# Reviewing a minibinder against a Paracoccus MutT/NUDIX protein

The target was a MutT/NUDIX family protein from Paracoccus.

Target sequence: MTQDQAAGAPETAPCHSASFHGAKLLLIHDGALLTALRDNFPHIPFPHHWDLPGGGREGGESPVACARRELFEEFGLDLAPARMTGRSYPAVGAPGQVSWFFRGEITAAEIAAIRFGEEGECWQMMPIADYLAHPKAVPHFKTRVRDALGL

Starting binder sequence: MTISEVLKKILKEDPDPDDVESKEGYPKFKFTDDEGREGYLHLWNEDDSDDPDDVDGVYAQVSYKDDKGNVVYEIEKLTKEEAKKHLKYLKR

Co-folded model of the target and the binder:
Amino acid sequence: MTQDQAAGAPETAPCHSASFHGAKLLLIHDGALLTALRDNFPHIPFPHHWDLPGGGREGGESPVACARRELFEEFGLDLAPARMTGRSYPAVGAPGQVSWFFRGEITAAEIAAIRFGEEGECWQMMPIADYLAHPKAVPHFKTRVRDALGL
Amino acid sequence: MTISEVLKKILKEDPDPDDVESKEGYPKFKFTDDEGREGYLHLWNEDDSDDPDDVDGVYAQVSYKDDKGNVVYEIEKLTKEEAKKHLKYLKR
Repeated sequence: MTQDQAAGAPETAPCHSASFHGAKLLLIHDGALLTALRDNFPHIPFPHHWDLPGGGREGGESPVACARRELFEEFGLDLAPARMTGRSYPAVGAPGQVSWFFRGEITAAEIAAIRFGEEGECWQMMPIADYLAHPKAVPHFKTRVRDALGL
Repeated sequence: MTISEVLKKILKEDPDPDDVESKEGYPKFKFTDDEGREGYLHLWNEDDSDDPDDVDGVYAQVSYKDDKGNVVYEIEKLTKEEAKKHLKYLKR
């Protein structure tokens, strides 16, 4: 079951009891999606695949707080909650939990200000069509991108 | 080693689910292949079902470094029958 919540409102989700596992961001500019290339290590899932910003929940943080913390850590960007629209999905790999995906628009100035962190090999604004067709984009994130765009 | 061979090795070793590492929500198993190379298997369930016993969307990744130092990986969807053998690692 998916649930929608505006990112600028306090999280209230009385219709689901599952805790959330993590949060990802679908950040778009001019038809392109902010992506990062996962490190090429054999001990991680999806080595050297194109990933979305985000990561696992820490402490007692809300989904919005999780997404914002990960975005800042990975890209040096801070996106106001009012610019984010979230939806939860059953988590892959963590049955009984949900993952949150937040759609947002970013500006050319924000892209120019990116300070890429230590995790991952590189980043790019990847045209959405290229991401969806990419053989090394994480497969279940393609489904989330399609859903966010009404495809 | 094929994903099937690694899965059989894990079943034989029968690690305690409480001791199995989880990375990004994915159970992770270390193995050594026939040539002494260290590798990893990750499991996950891509099924959007709320039923924790549903195994229709279970996948495995096997990954290791080859003799040239390149990371090699394979990802395969498990049959329902094979996935059920590993169900204890896919529950939370």

All structures and binding changes described here are predictions of a computational model, and none was observed experimentally.

## Strands 1 and 4, and the loop facing target H140

With K30E swapped in, the starting design became a stronger predicted binder. Position 30 sat on the binder's first strand and made no steady contact with the target as either lysine or glutamate, so the contacts did not explain the gain. Reversing the charge may have acted through long-range electrostatics or through the binder's own fold. This mutant became the running best.

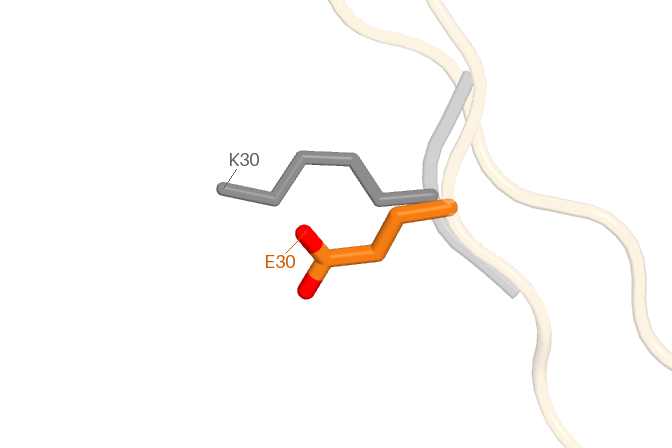
The K30E swap, with no target residue near enough to draw; in the close-ups, the old side chain is gray, the new one orange and target residues blue. The close-ups each come from a single predicted structure, whose polar contacts are dashed; only those that persist from model to model count as bonds in the text.

Introduced into this binder, Y73A was a roughly neutral change for predicted binding. The tyrosine, on strand 4, had rested against target P47 and H49 and formed a hydrogen bond with target K136. Alanine kept only the contact with P47. The ring and its hydroxyl therefore seemed to add little, despite their reach. The running best kept Y73.

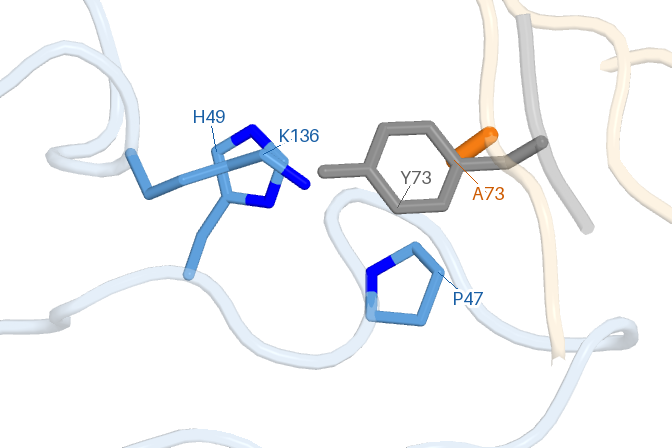
The Y73A swap beside target P47, H49 and K136.

E46I, when placed in the running best, shifted predicted binding sharply for the worse. Both side chains lay against target H140 from a binder loop, but the surroundings changed. Binder Y26 lost its hydrogen bond to H140 and its contact with target G93, while binder K23 came away from target P45. A branched, nonpolar residue may have suited this polar spot poorly and disturbed the nearby loop carrying K23 and Y26. The swap was dropped.

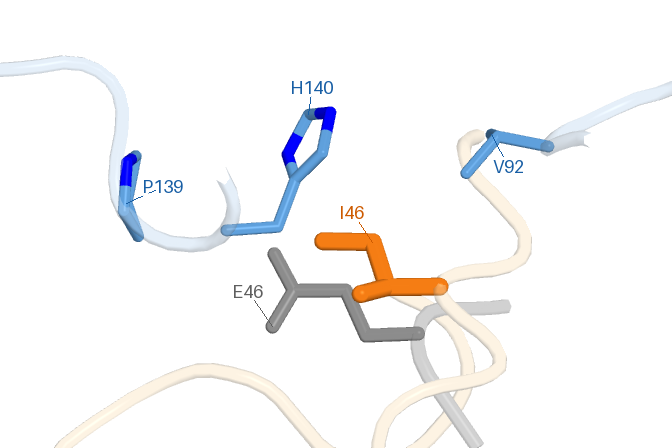
The E46I swap with target V92, P139 and H140.

## Along the target's N40–P47 and V92–P95 stretches

Swapping in V71K left a much weaker binder in the prediction. Valine on strand 4 had nestled against target N40, F41 and P42. Lysine still touched N40 and P42 and added a hydrogen bond to the N40 backbone, but it lost F41. The binder also shifted on the target, and its K65 left P42. The new hydrogen bond was apparently a poor trade for a compact, nonpolar fit, and V71 stayed.

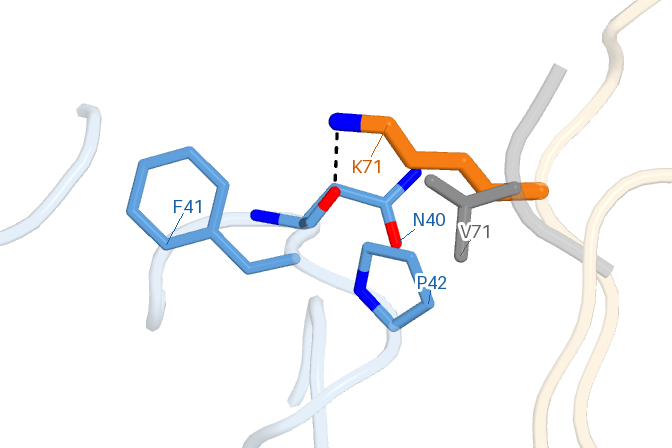
The V71K swap against target N40, F41 and P42.

K91V was a setback for computed binding. This loop residue near the binder's C-terminus only grazed target P95, before and after the swap, so the contacts offered no explanation. Lysine may have suited an exposed position better than valine did, and it was retained.

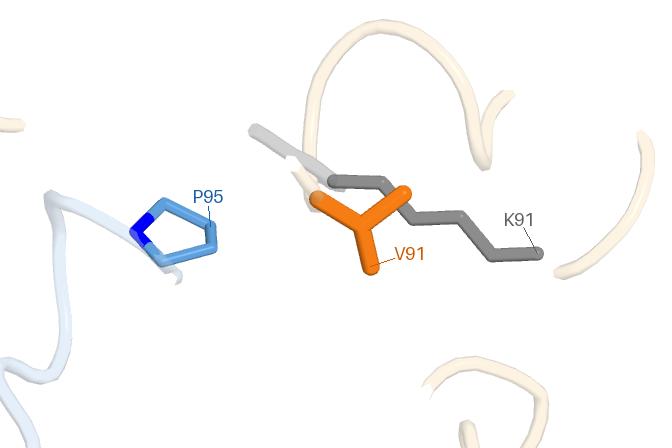
The K91V swap near target P95.

Placed in the running best, W44Y moved predicted binding far in the unfavorable direction. Tryptophan on strand 2 had lain against target F46 and V92, nonpolar residues from separate stretches of the chain. Tyrosine reached the same partners, although binder Y26 lost touch with target G93. The broader indole ring probably filled this space more completely and helped support Y26. Being aromatic was not enough, and W44 was kept.

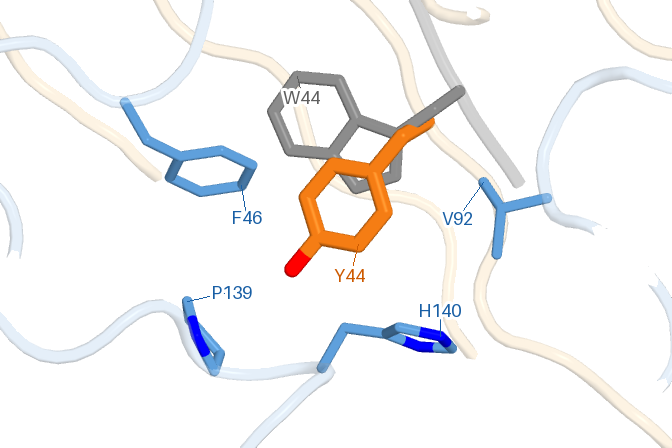
The W44Y swap among target F46, V92, P139 and H140.

With K23E, the binder ended up stronger in the model. Lysine in this binder loop had touched target I44 and P45, and glutamate held those contacts while also reaching target H43. No salt bridge appeared. The closer approach to H43 may have helped, as may a negative charge on the side of the binder facing target R38. K23E joined K30E in the running best.

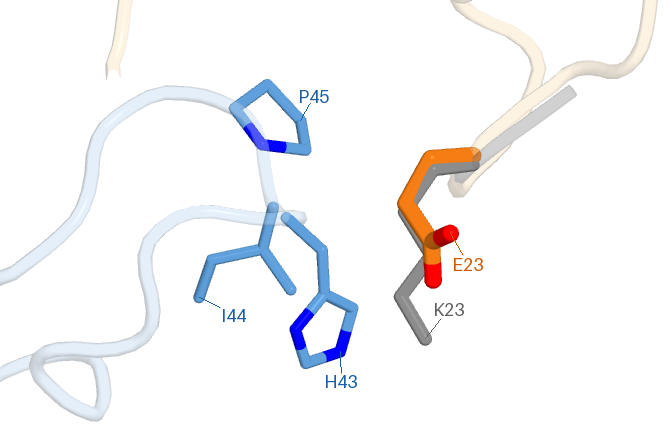
The K23E swap alongside target H43, I44 and P45.

V71E proved a severe setback for predicted binding. In the running best, the valine was in contact with target N40, F41, P42 and P47, whereas the glutamate mutant could not be placed on the target with confidence. Since both charges had now fared badly here, the likeliest reading was that this ring-lined patch favored a compact, uncharged side chain. V71 again remained.

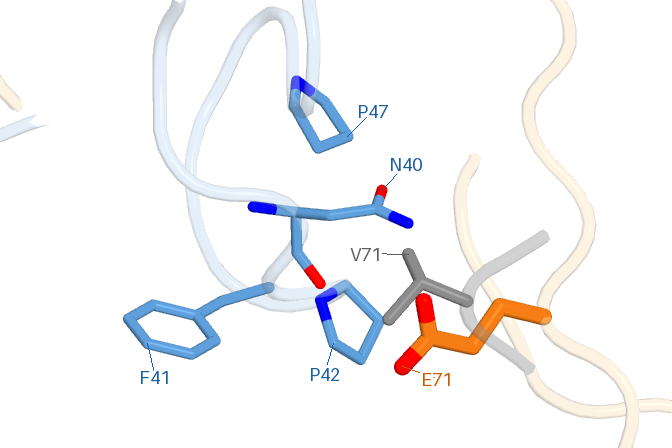
The V71E swap with target N40, F41, P42 and P47.

Y73S left predicted binding about where it was. Like alanine, serine touched only target P47, giving up the tyrosine's contact with target H49 and both its packing and its hydrogen bond with target K136. The agreement between these small residues suggested that position 73 was permissive, unlike position 71 on the same strand. The running best was unchanged.

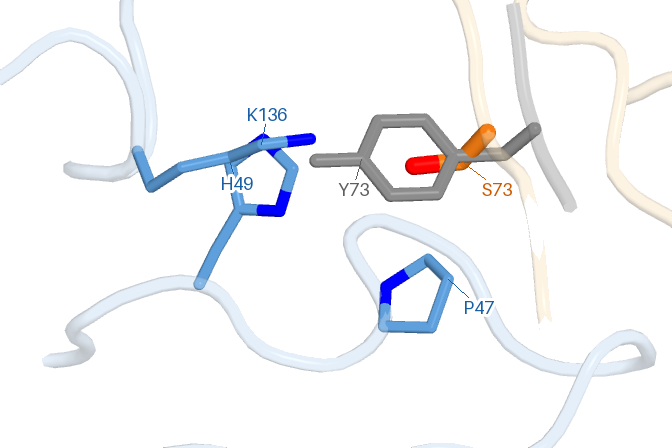
The Y73S swap near target P47, H49 and K136.

Swapping in Y40E produced a far weaker predicted binder. The tyrosine on strand 2 had covered target P42 and H43, where an aromatic face was a natural partner for the proline and histidine rings. The mutant had no reliable modelled position on the target, so its contacts could not be read. Replacing that flat surface with a flexible, charged group plausibly removed an anchor. Y40 was retained.

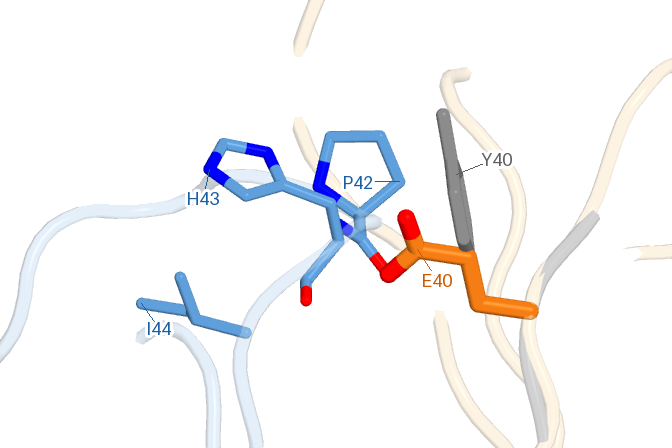
The Y40E swap with target P42, H43 and I44, the mutant overlaid on the earlier design's pose.

## The loop facing target H21, helix 2 and strand 2

Introduced into the running best, G25A was a large setback for modelled binding. The glycine's backbone had formed a hydrogen bond with the backbone of target A94. Alanine lost that bond and pressed against target H21 instead, while neighboring binder E24 lost its backbone hydrogen bond to H21. Even a methyl group seemed too much for this close approach, or the loop may have needed a backbone shape that glycine adopts most easily. The swap was not kept.

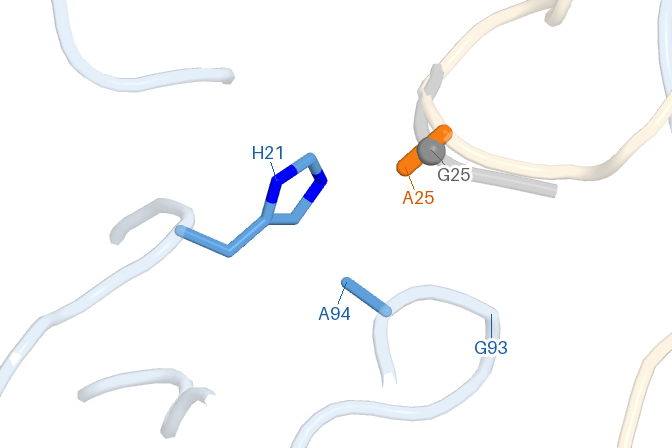
The G25A swap with target H21, G93 and A94.

L90P shifted predicted binding heavily for the worse. Leucine in the binder's second helix had only brushed target P95, and proline made no steady contact, yet the binder settled into a different pose. Its Y26 left target F46 and V92, and its E24 lost the backbone hydrogen bond to target H21. New hydrogen bonds, from the backbone of binder D47 to target R144 and from binder Y73 to the backbone of target P47, did not compensate. Proline lacks the amide hydrogen used in a helix, so the damage probably began in the binder's own structure. L90 stayed.

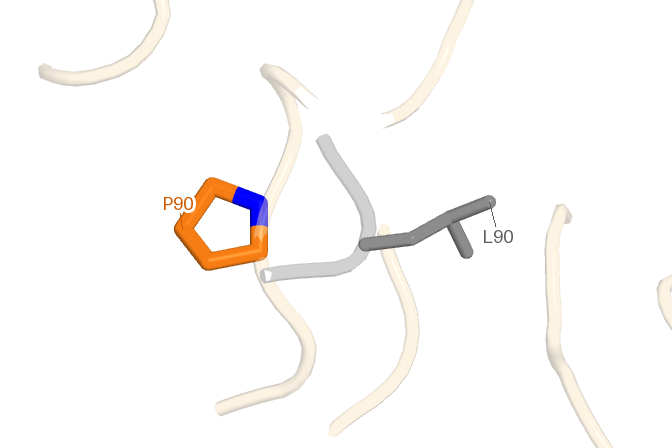
The L90P swap, with the old binder overlaid on the new pose and no target residue near enough to draw.

With H42F in place, the binder came out stronger in the prediction. Histidine on strand 2 had sat against target H43, I44 and P45, with a hydrogen bond to the H43 backbone. Phenylalanine gave up that bond but kept the same packing partners, and its more hydrophobic ring probably suited the isoleucine and proline better. Elsewhere, binder R92 gained a hydrogen bond to the backbone of target A91. Binder E23 lost its contact with H43, so the improved design did not depend on that touch. H42F was carried forward with K23E and K30E.

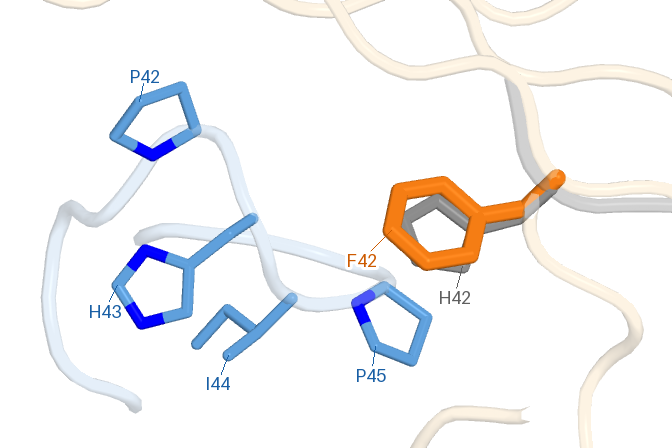
The H42F swap against target P42, H43, I44 and P45.

E24L was a major setback for computed binding. The loop glutamate had formed a salt bridge with target R38, touched target P45 and made a backbone hydrogen bond to target H21. Leucine preserved the packing and the backbone bond but could not pair with the arginine. With no other contact lost, the salt bridge was the most likely reason this position mattered. E24 was kept.

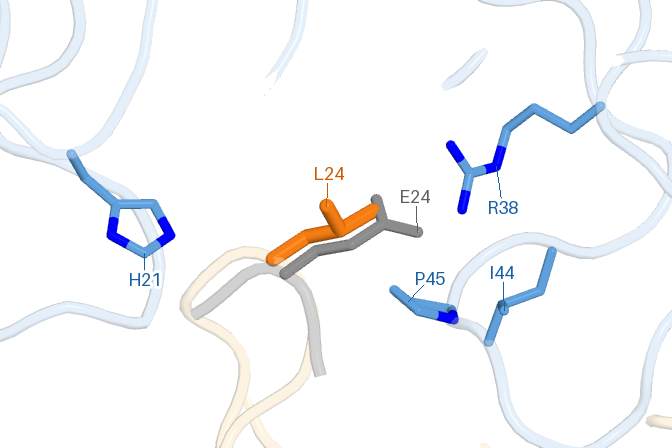
The E24L swap with target H21, R38, I44 and P45.

N45Y, when placed in the running best, shifted predicted binding unfavorably. On strand 2, asparagine and tyrosine alike barely reached target V92. The losses lay elsewhere: the salt bridge from binder D48 to target R144, and the hydrogen bond from binder R92 to the backbone of target A91. The ring may have disturbed the adjoining loop that carried D48. The mutant was set aside.

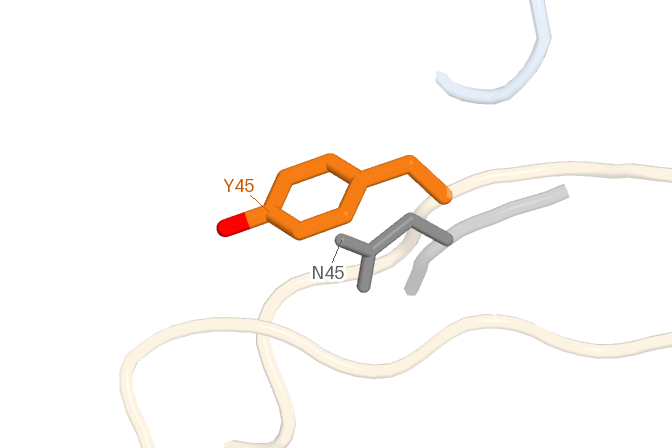
The N45Y swap, with no target residue close enough to be shown.

With N45R swapped in, the binder was predicted to bind much like the running best. Arginine also just skimmed target V92, and binder R92 again lost its bond to target A91, but this time the D48 salt bridge survived. The comparison suggested that the R92 bond was dispensable and that the salt bridge better accounted for the cost of tyrosine. Length alone did not appear to be a problem at position 45. The running best kept asparagine.

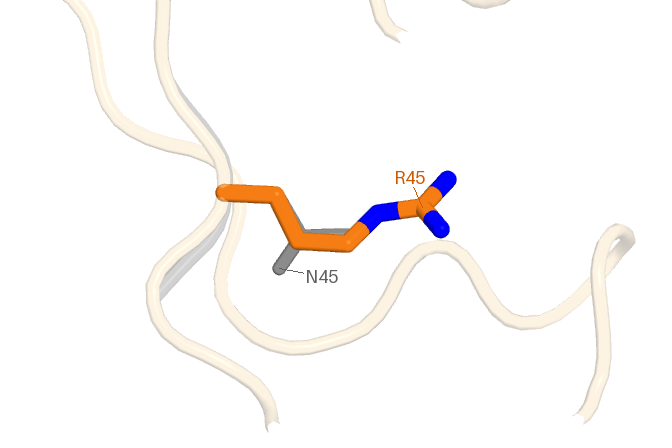
The N45R swap, with no target residue within drawing range.

Introduced into this binder, G25K was a steep setback for predicted binding. As with alanine, the new side chain met target H21 and the backbone hydrogen bond with target A94 disappeared. Binder Y26 also lost its contact with target G93 and its hydrogen bond to target H140, and binder R92 lost its bond to target A91. A new contact between binder E46 and target V92 did not offset these losses. A small side chain and a long one had both broken the A94 bond, pointing to a need for glycine itself, and G25 stayed.

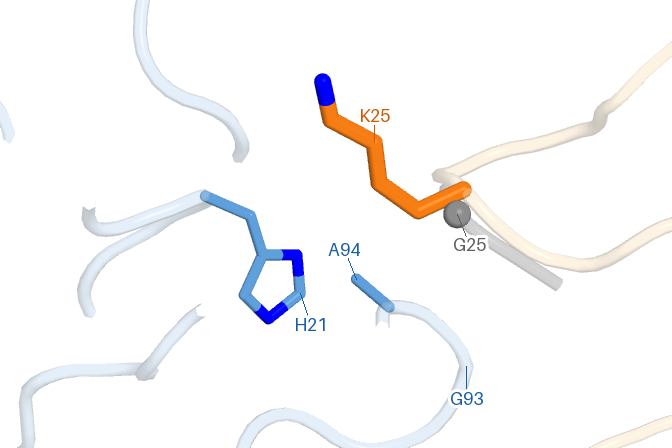
The G25K swap with target H21, G93 and A94.

## What the target wanted from a binder

The best design overall carried K23E, K30E and H42F. It was predicted to bind far better than the starting design, and its interface was modelled with confidence.

Final binder sequence: MTISEVLKKILKEDPDPDDVESEEGYPKFEFTDDEGREGYLFLWNEDDSDDPDDVDGVYAQVSYKDDKGNVVYEIEKLTKEEAKKHLKYLKR

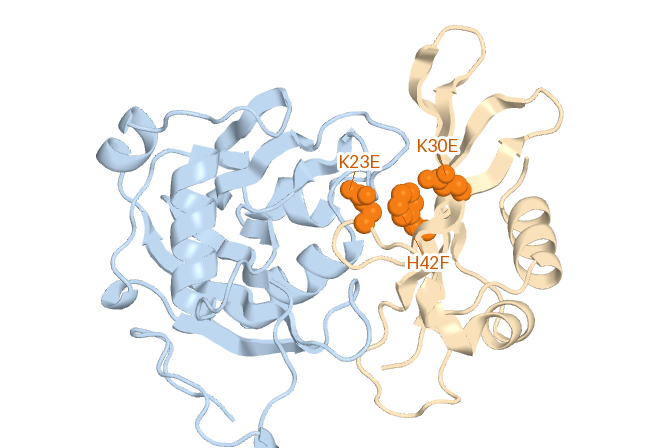
The whole final complex, with the target in pale blue, the binder in pale orange and the side chains that differ from the start as orange spheres.

The predictions favored a nonpolar surface against the target's N40–P47 loop, which is rich in ring-shaped side chains. On the binder, that meant tyrosine at 40 over target P42 and H43, phenylalanine at 42 over target H43 through P45, tryptophan at 44 against target F46 and V92, and compact valine at 71 beside target F41. Binder Q61 and S63 hydrogen-bonded to that loop's backbone, and binder Y26 linked target P45 and F46 with V92, G93 and H140. None of those three was swapped, so their roles were only inferred, although Y26 lost contacts in several of the poorest mutants.

Around this core, the predictions favored glutamate at binder position 24 to pair with target R38, and glycine at 25 to let the backbone meet target A94. They also preferred glutamate at 46 beside target H140, and probably an intact salt bridge from binder D48 to target R144. Glutamate did better than lysine at 23 and 30, for reasons the contacts left uncertain. Binder position 73 tolerated small residues, and 45 tolerated arginine.

The changes to avoid, according to the predictions, were a charge at binder position 71, glutamate at 40, a smaller ring at 44, a side chain at 25, and nonpolar replacements for E24 or E46. Proline at 90, valine at 91 and tyrosine at 45 were also disfavored, even though those positions hardly touched the target.